Designing a nanobody against a DM13 domain-containing protein

An isoleucine sits near the end of a highly charged helix in this target, a DM13 domain-containing protein from Candidatus Peregrinibacteria. That helix and a second one formed the site for a 121-residue nanobody. All structures and outcomes here were computed, so any gain or loss in binding is a prediction that was never measured.

Target sequence: MKKSSLLLCCTALLLTACGTGMRKQATLEERMANPLFAERYAEEMVDRMVEYAIRKDPLLEDTKKAALIEDARKEWLEKARVARKEQNKGIHGLLISINEDVKGEILYVGNTLYTDTVFDTAPGPNLHFYVTTVPDPRDVEFPDETAVDIGKLDSAYGAQAYAVPTVDDALQYQTAVLWDNDIGRLYGFAQLTK

Starting nanobody: QVQLVESGGRLVQTGGSLRLSCAASGDTSGARIYGWFRQAPGKEREFVAAINLSTGRIYYADSVAGRFTISRDNAKNTVALQMNSLKPEDTAIYYCAAFNRGDDLGFIFYWGQGTQVTVSS

Structure prediction before any mutation:
């Protein structure tokens, strides 16, 4: 109880307290807070443990190492299930390229928008994520009146998390949009579903 | 329940080639890793090759590396083993296997019935 709770809290507080000068990259624990990253990493871990058994890896001749591998398989299988359960609380979809090359999965759960490990977009001078109730931003003069700017892109690549302001639940916010605020350019969007 | 059916085993001469197929049916959604094993008379069943369909990772036993190729035919939901430069030592019953990620009690795998490969000198 103390270790898992304190480690998570300390990791989150260290991220916010240390500033840019002390830390150059997120830790694994910090990345595991993203359910898309967590499931992918956990499933890979499980697959690697199973693959040792399939190929009769010589490591398995050591009964202590064999037990550690089986324990890891079970532990990471549960982590994958937890990550999938977190994803099921939200909505998700794949990015569609419109005027620029973009790809990856978007997950919107609670007040957070996540990108997955394979998220990739062409960079832009002022590229932002938005959420909107409009299913297809090409059908309006974007940003539309329901569009919410959730922030400048932290990176063109990889798993990320963005805080989303609380929105009216009665308005179906179901679209994530990549838009460049300076050049007024629609890069792409994802339609999000259960 | 995954069901696996191997085909393609036959008699070939040393230096020849042979392609084995494994058709998977039933609930295959959880079976992401497929492999080939073989058992020669009087010997233990041994690993030949495996493919992880999620990551594309492929493994070969040292005795077949460079001669055998495992692959997937997505259109037919089959896994194949191309065997080139066959040797008499490759004579065995070849089994297809499918593996899932398992549960708290262990992981589960399914075997096919086997197909006989005989390499004559």
């Amino acid at each position: 109880m103390k270790k898992s709770s304190l480690l998570l809290c300390c990791t989150a507080l260290l991220l916010t307290a240390c500033g840019t000068g002390m830390r150059k990259q997120a830790t694994l624990e910090e990345r595991m807070a993203n359910p898309l990253f967590a499931e992918r990493y956990a499933e890979e871990m499980v697959d690697r443990m199973v693959e040792y058994a399939i190929r009769k890896d010589p490591l398995l001749e050591d009964t202590k190492k064999a037990a550690l591998i089986e324990d890891a398989r079970k532990e990471w299988l549960e982590k994958a299930r937890v990550a999938r359960k977190e994803q099921n609380k939200g909505i998700h979809g794949l990015l569609i390229s419109i005027n620029e090359d973009v790809k990856g999965e978007i997950l919107y759960v609670g007040n957070t928008l996540y990108t997955d490990t394979v998220f990739d977009t062409a960079p832009g001078p002022n590229l932002h994520f938005y959420v909107t109730t409009v299913p297809d931003p090409r059908d309006v003069e974007f940003p539309d009146e329901t569009a919410v700017d959730i922030g400048k892109l932290d990176s063109a690549y990889g798993a990320q998390a963005y805080a989303v302001p609380t929105v009216d639940d009665a308005l179906q916010y179901q679209t994530a949009v990549l838009w460049d605020n300076d050049i007024g350019r629609l890069y792409g969007f994802a339609q999000l579903t259960k | 329940q995954v069901q696996l059916v191997e085909s393609g085993g036959r008699l070939v001469q040393t230096g020849g080639s042979l392609r084995l197929s494994c058709a998977a049916s039933g609930d295959t959604s959880g079976a992401r890793i497929y492999g080939w094993f073989r058992q020669a008379p009087g010997k233990e069943r041994e690993f030949v090759a495996a493919i992880n369909l999620s990551t594309g990772r492929i493994y070969y036993a040292d005795s077949v590396a460079g001669r055998f190729t495992i692959s997937r035919d997505n259109a037919k939901n089959t896994v194949a083993l191309q065997m080139n430069s066959l040797k008499p030592e490759d004579t065995a019953i070849y089994y297809c296997a499918a593996f899932n990620r398992g549960d708290d009690l262990g992981f589960i795998f399914y075997w096919g019935q086997g197909t006989q490969v005989t390499v004559s000198s």

Numbering is sequential along each chain, with no antibody scheme applied. At the start, the nanobody's I33, F37, F47 and F99 surrounded that isoleucine, target I54. CDR2 faced target E44, D47, R48, E51 and R55, while CDR3 reached across to target R73 and R81. Every change was made in the nanobody, on the best design so far, called the parent.

1. R57N in CDR2 with G106A in CDR3 scored far below the parent. R57 had formed salt bridges with target E44 and E51 and lain against target R48, whereas the short, neutral asparagine only grazed R48 and E51. A106 brushed target L77, and the nanobody's R101 and D103 lost backbone hydrogen bonds to target R73. Either change could have been responsible.

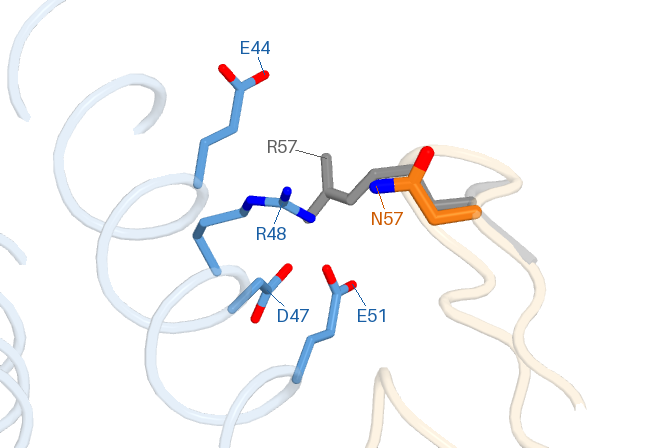
R57N near target E44, D47, R48 and E51, with the old side chain gray, the new one orange and target residues blue. In every panel, a dashed line is a polar contact in that particular model; only those that persist from model to model count as bonds in the text.

2. I33R in CDR1 was expected to hurt badly. The isoleucine had rested on target V50, E51 and I54, and with arginine the complex could not be modelled reliably. A long, charged side chain probably suited this largely greasy spot poorly, even with a glutamate nearby.

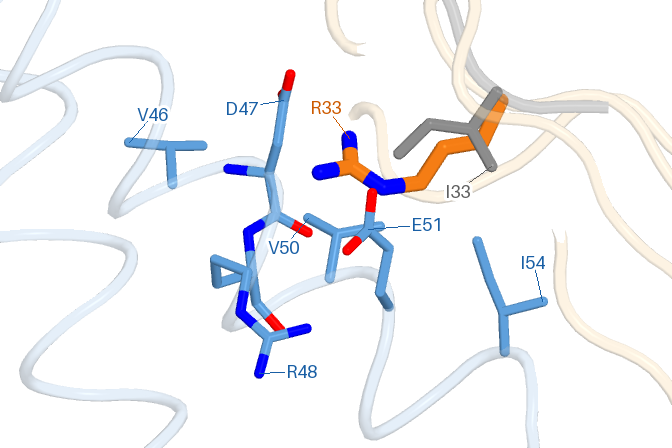
I33R laid onto the parent's pose, near target V50, E51 and I54.

3. With R57G alone, predicted binding was sharply reduced. No dependable pose emerged. Glycine has no side chain to replace the arginine's salt bridges or packing, and it adds backbone flexibility, so any of these could have mattered.

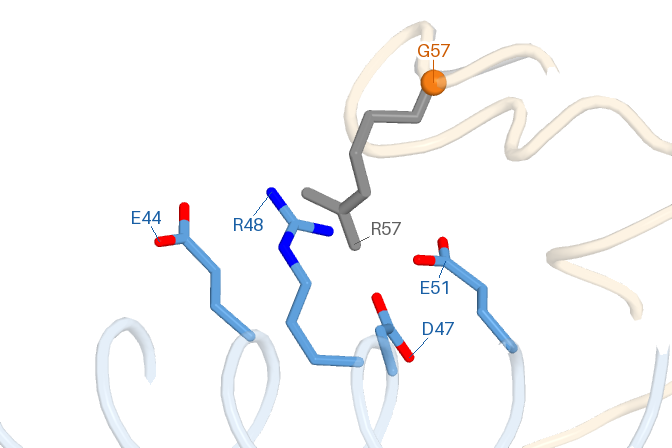
R57G beside target E44, D47, R48 and E51.

4. F99L in CDR3 made the modelled interaction much weaker. Phenylalanine had touched target I54, while leucine touched both V50 and I54, and the nanobody's R32 gained salt bridges to target E43 and D47. These contacts did not explain the loss.

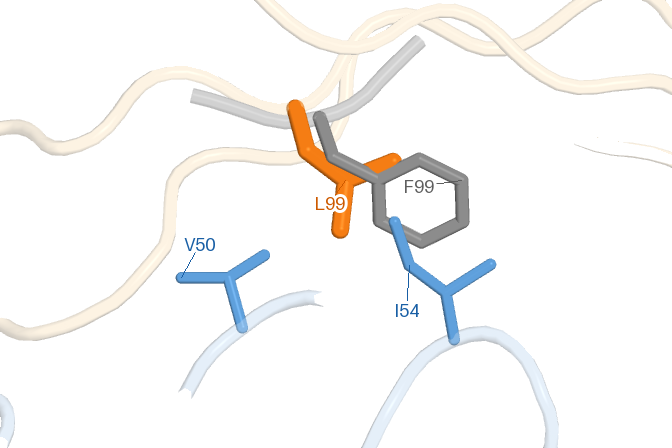
F99L next to target V50 and I54.

5. I33Y with R101K was expected to give a far weaker binder. The model found no convincing placement for it. Tyrosine may have crowded the space I33 filled, and lysine may have failed to reproduce the salt bridges from R101, in CDR3, to target E43 and D47. The two effects could not be separated.

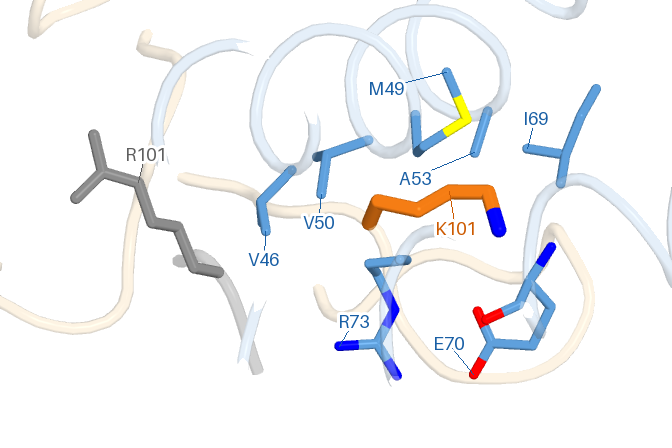
R101K laid onto the parent's pose, near target V46, V50, E70 and R73.

6. R57Y with Y59N, both in CDR2, left predicted binding essentially unchanged, and the parent stayed. Y57 gave up the salt bridges but lay against target R48 and E51. Y59 had hydrogen-bonded to those same residues, whereas N59 bonded to and rested on target R55. The nanobody's T55 also settled against target E44. Positive charge at 57 thus seemed dispensable in this combination, perhaps because the ring covered similar ground.

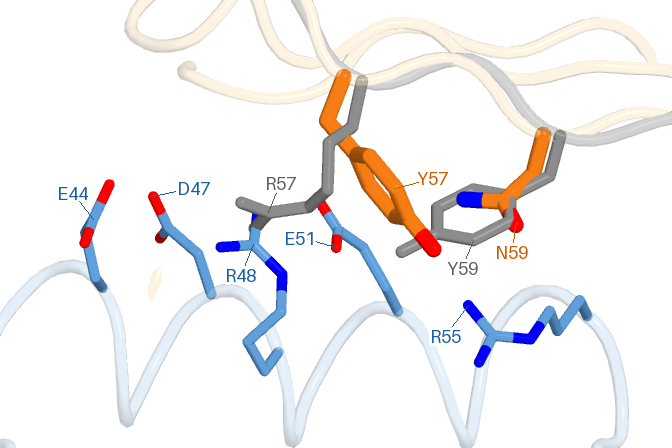
R57Y and Y59N near target E44, R48, E51 and R55.

7. Y59E with F99E scored far below the parent. Its pose was too uncertain to read contacts from. One new carboxylate replaced a ring beside target E51 and the other a ring on target I54, so charge repulsion and the cost of burying a charge were both plausible.

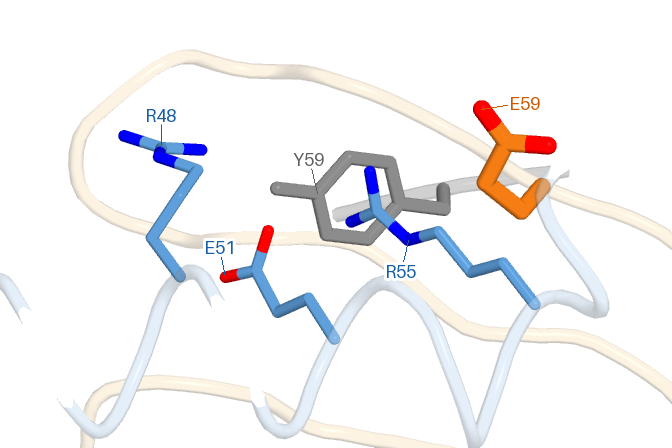
Y59E beside target R48, E51 and R55.

8. With R57K, the modelled interaction got weaker. Lysine kept the salt bridge to target E44 and stayed near the like-charged R48, but lost the bridge to E51 and the packing on R48. The nanobody's F107 also came off target R73. Charge alone apparently could not replace arginine's broad, flat tip.

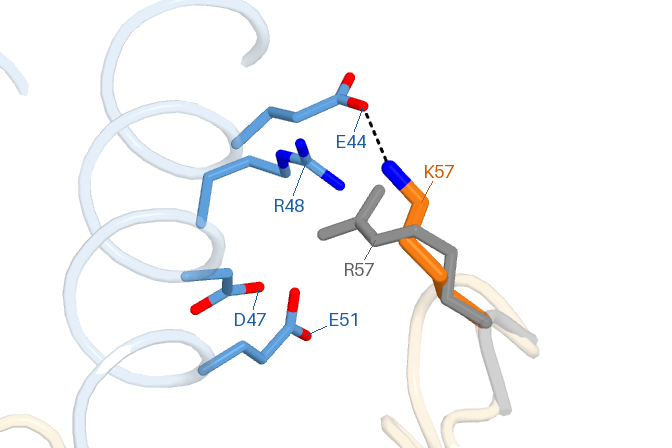
R57K among target E44, D47, R48 and E51.

9. I33V greatly reduced predicted binding. Valine, one carbon smaller, still met target E51 and I54 but no longer reached V50, and the nanobody's D103 lost its backbone bond to target R73. New salt bridges from the nanobody's R32 did not compensate. Together with I33R, this suggested a close requirement for size and hydrophobicity.

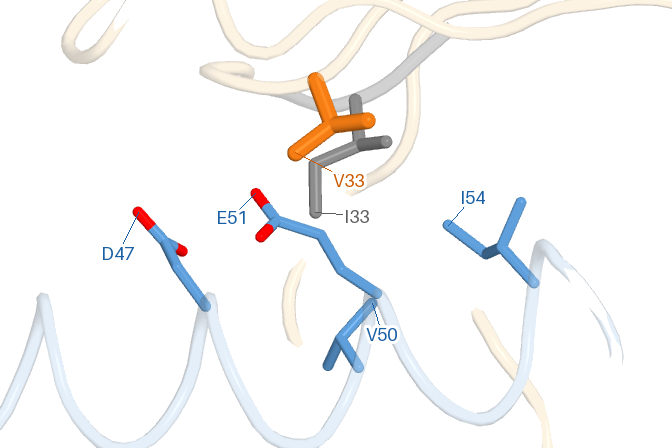
I33V near target D47, V50, E51 and I54.

10. F99P with L105E, both in CDR3, improved predicted binding, and this design became the parent. P99 sat on target V50 and I54, while position 105 had no lasting target contact before or after. Framework F37 and F47 picked up target K56, and the nanobody's R32 gained a salt bridge to target D47. Leucine at 99 had touched the same residues as proline and fared poorly, so loop shape or the new glutamate may have made the difference.

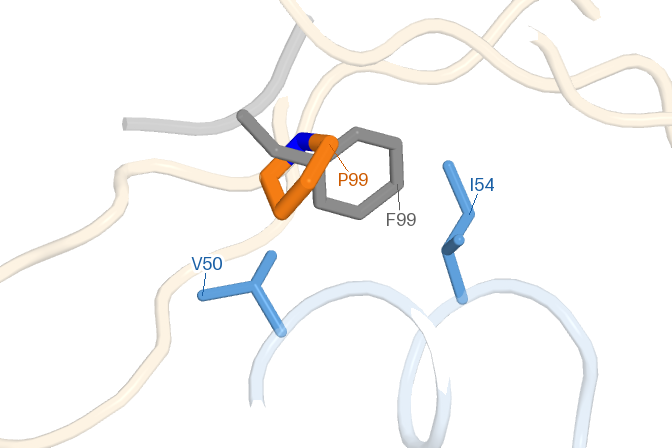
F99P against target V50 and I54.

11. R32Q in CDR1 with G102L in CDR3 scored level with the parent and was not kept. Glutamine dropped the salt bridges to target E43 and D47, while L102 made a backbone hydrogen bond to target R81 where glycine had only skimmed R73 and L77. Either both changes mattered little or their effects cancelled.

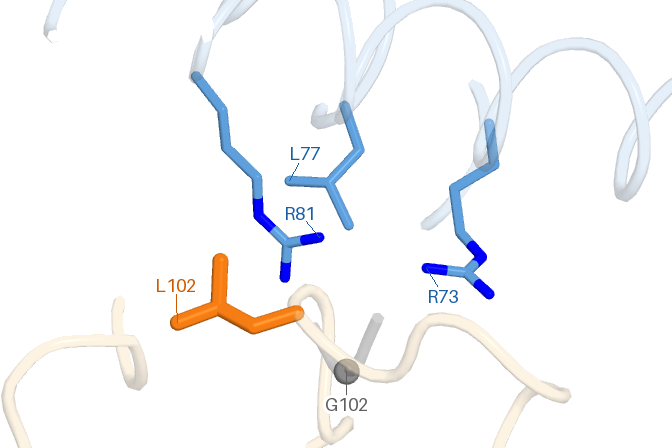
G102L near target R73, L77 and R81.

12. T55S in CDR2 with G106P in CDR3 was expected to help, and both were carried forward. Position 55 traded a faint touch on target E44 for one on E51, and P106 lost glycine's glancing contacts with target E70 and R73. The contacts offered no explanation. Proline may have stiffened CDR3 in a useful shape, but it was not tried alone.

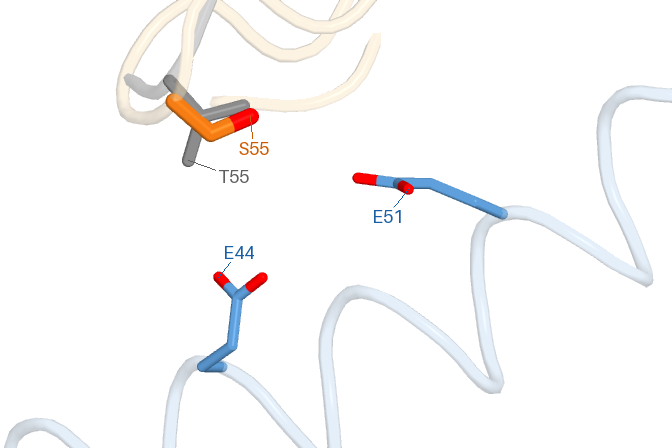
T55S near target E44 and E51.

13. G35L in CDR1 with G102W in CDR3 scored below the parent. L35 pressed onto target I54, and W102 lay on target L77 with a backbone bond to R81, all places the glycines had hardly reached. However, the nanobody's I33 and F37 both lost I54, and F37 lost target K56. The leucine may have displaced its neighbours, though the tryptophan could also have contributed.

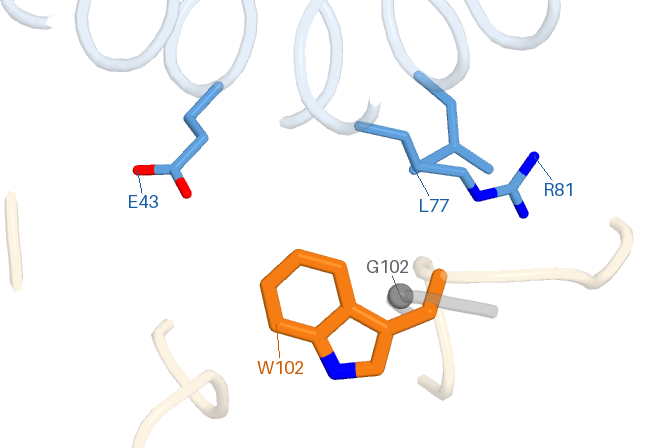
G102W near target E43, L77 and R81.

14. D103S in CDR3 made the modelled interaction stronger and gave the new parent. In the preceding parent, the aspartate had leaned on target R81 and formed a salt bridge with it. Serine instead made a backbone hydrogen bond to target R73, and the nanobody's R101 gained packing on target V46 and V50 and a bond to the backbone of E43. With the nanobody's D104 still pairing with R81, the smaller, neutral residue probably let the loop seat better.

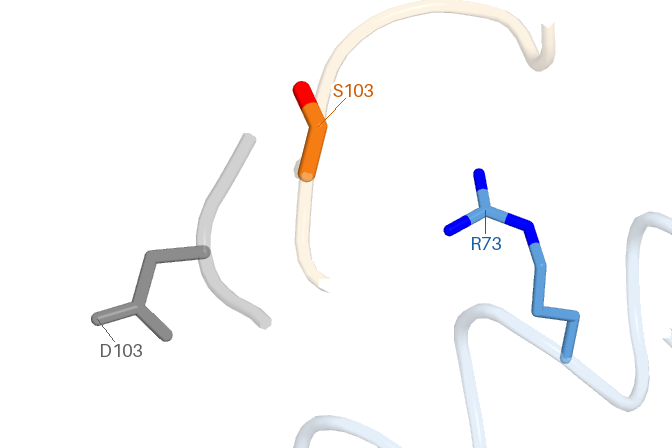
D103S near target R73, with the old binder laid onto the new pose.

15. D104Y with F109Y, both in CDR3, was expected to be a weaker binder. Y104 exchanged the salt bridge to target R81 for packing on L77, E78 and R81 and hydrogen bonds to the latter two. Y109 bonded to the backbone of target I54 and still packed there, but lost A53. The lost charge pair or the added hydroxyl at 109 may have outweighed the new contacts.

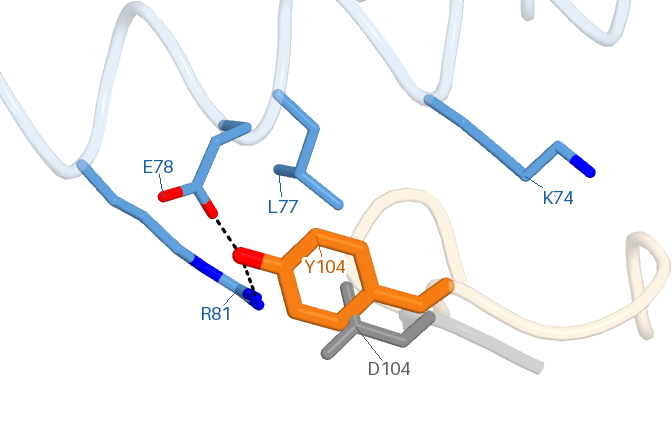
D104Y near target K74, L77, E78 and R81.

16. R57A with R101K cut predicted binding severely. Alanine only brushed target E51, and K101 held no persistent contact, where arginine had engaged target E43, V46, D47, V50 and R73. The nanobody's F107 also lost a backbone bond to target E70. Both arginines went at once, so their shares of the loss were unclear.

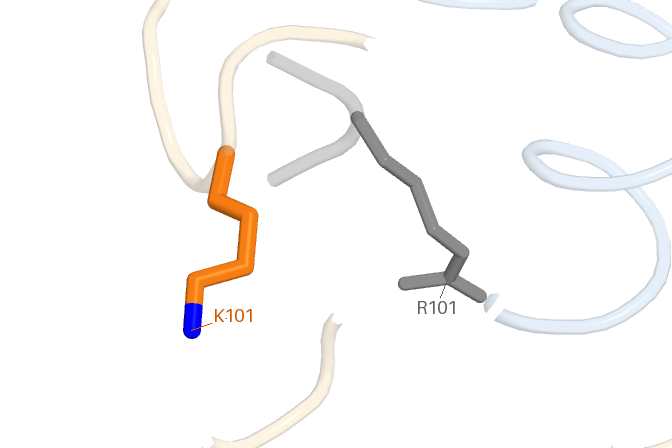
R101K, with the old binder laid onto the new pose and no target residue close enough to draw.

The best design overall was design 14, carrying T55S, F99P, D103S, L105E and G106P. It scored far above the starting nanobody, and its interface was predicted with confidence.

Final nanobody: QVQLVESGGRLVQTGGSLRLSCAASGDTSGARIYGWFRQAPGKEREFVAAINLSSGRIYYADSVAGRFTISRDNAKNTVALQMNSLKPEDTAIYYCAAPNRGSDEPFIFYWGQGTQVTVSS

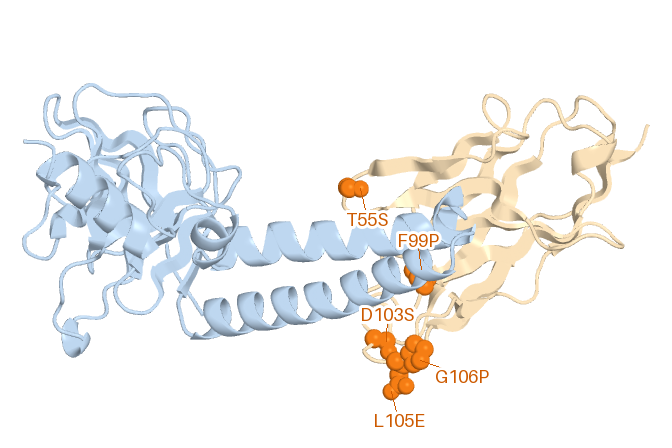
The final complex, with the target pale blue, the nanobody pale orange and side chains that differ from the start as orange spheres.

The predictions favored a snug hydrophobic cover over target V50, A53 and I54, supplied by the nanobody's I33, F37, F47, P99, F107 and F109. Position 33 did best as isoleucine, with both valine and arginine faring much worse. Around this patch, they favored arginine at 57 for target E44 and E51, although tyrosine was tolerated alongside N59, and a hydrogen-bonding residue at 59 facing target R55. Arginine at 101, serving target E43 and D47, and aspartate at 104, serving target R81, looked worth keeping, though neither was changed alone.

In CDR3 the predictions favored a small, neutral serine at 103, with the loop's backbone bonding to target R73. The prolines at 99 and 106 each helped only as far as could be judged from paired changes. On this evidence, avoid short side chains or lysine at 57 and leucine at 99. Be wary too of lysine at 101, glutamates at 59 and 99, and added bulk at 35, all of which appeared only in poorly scoring pairs.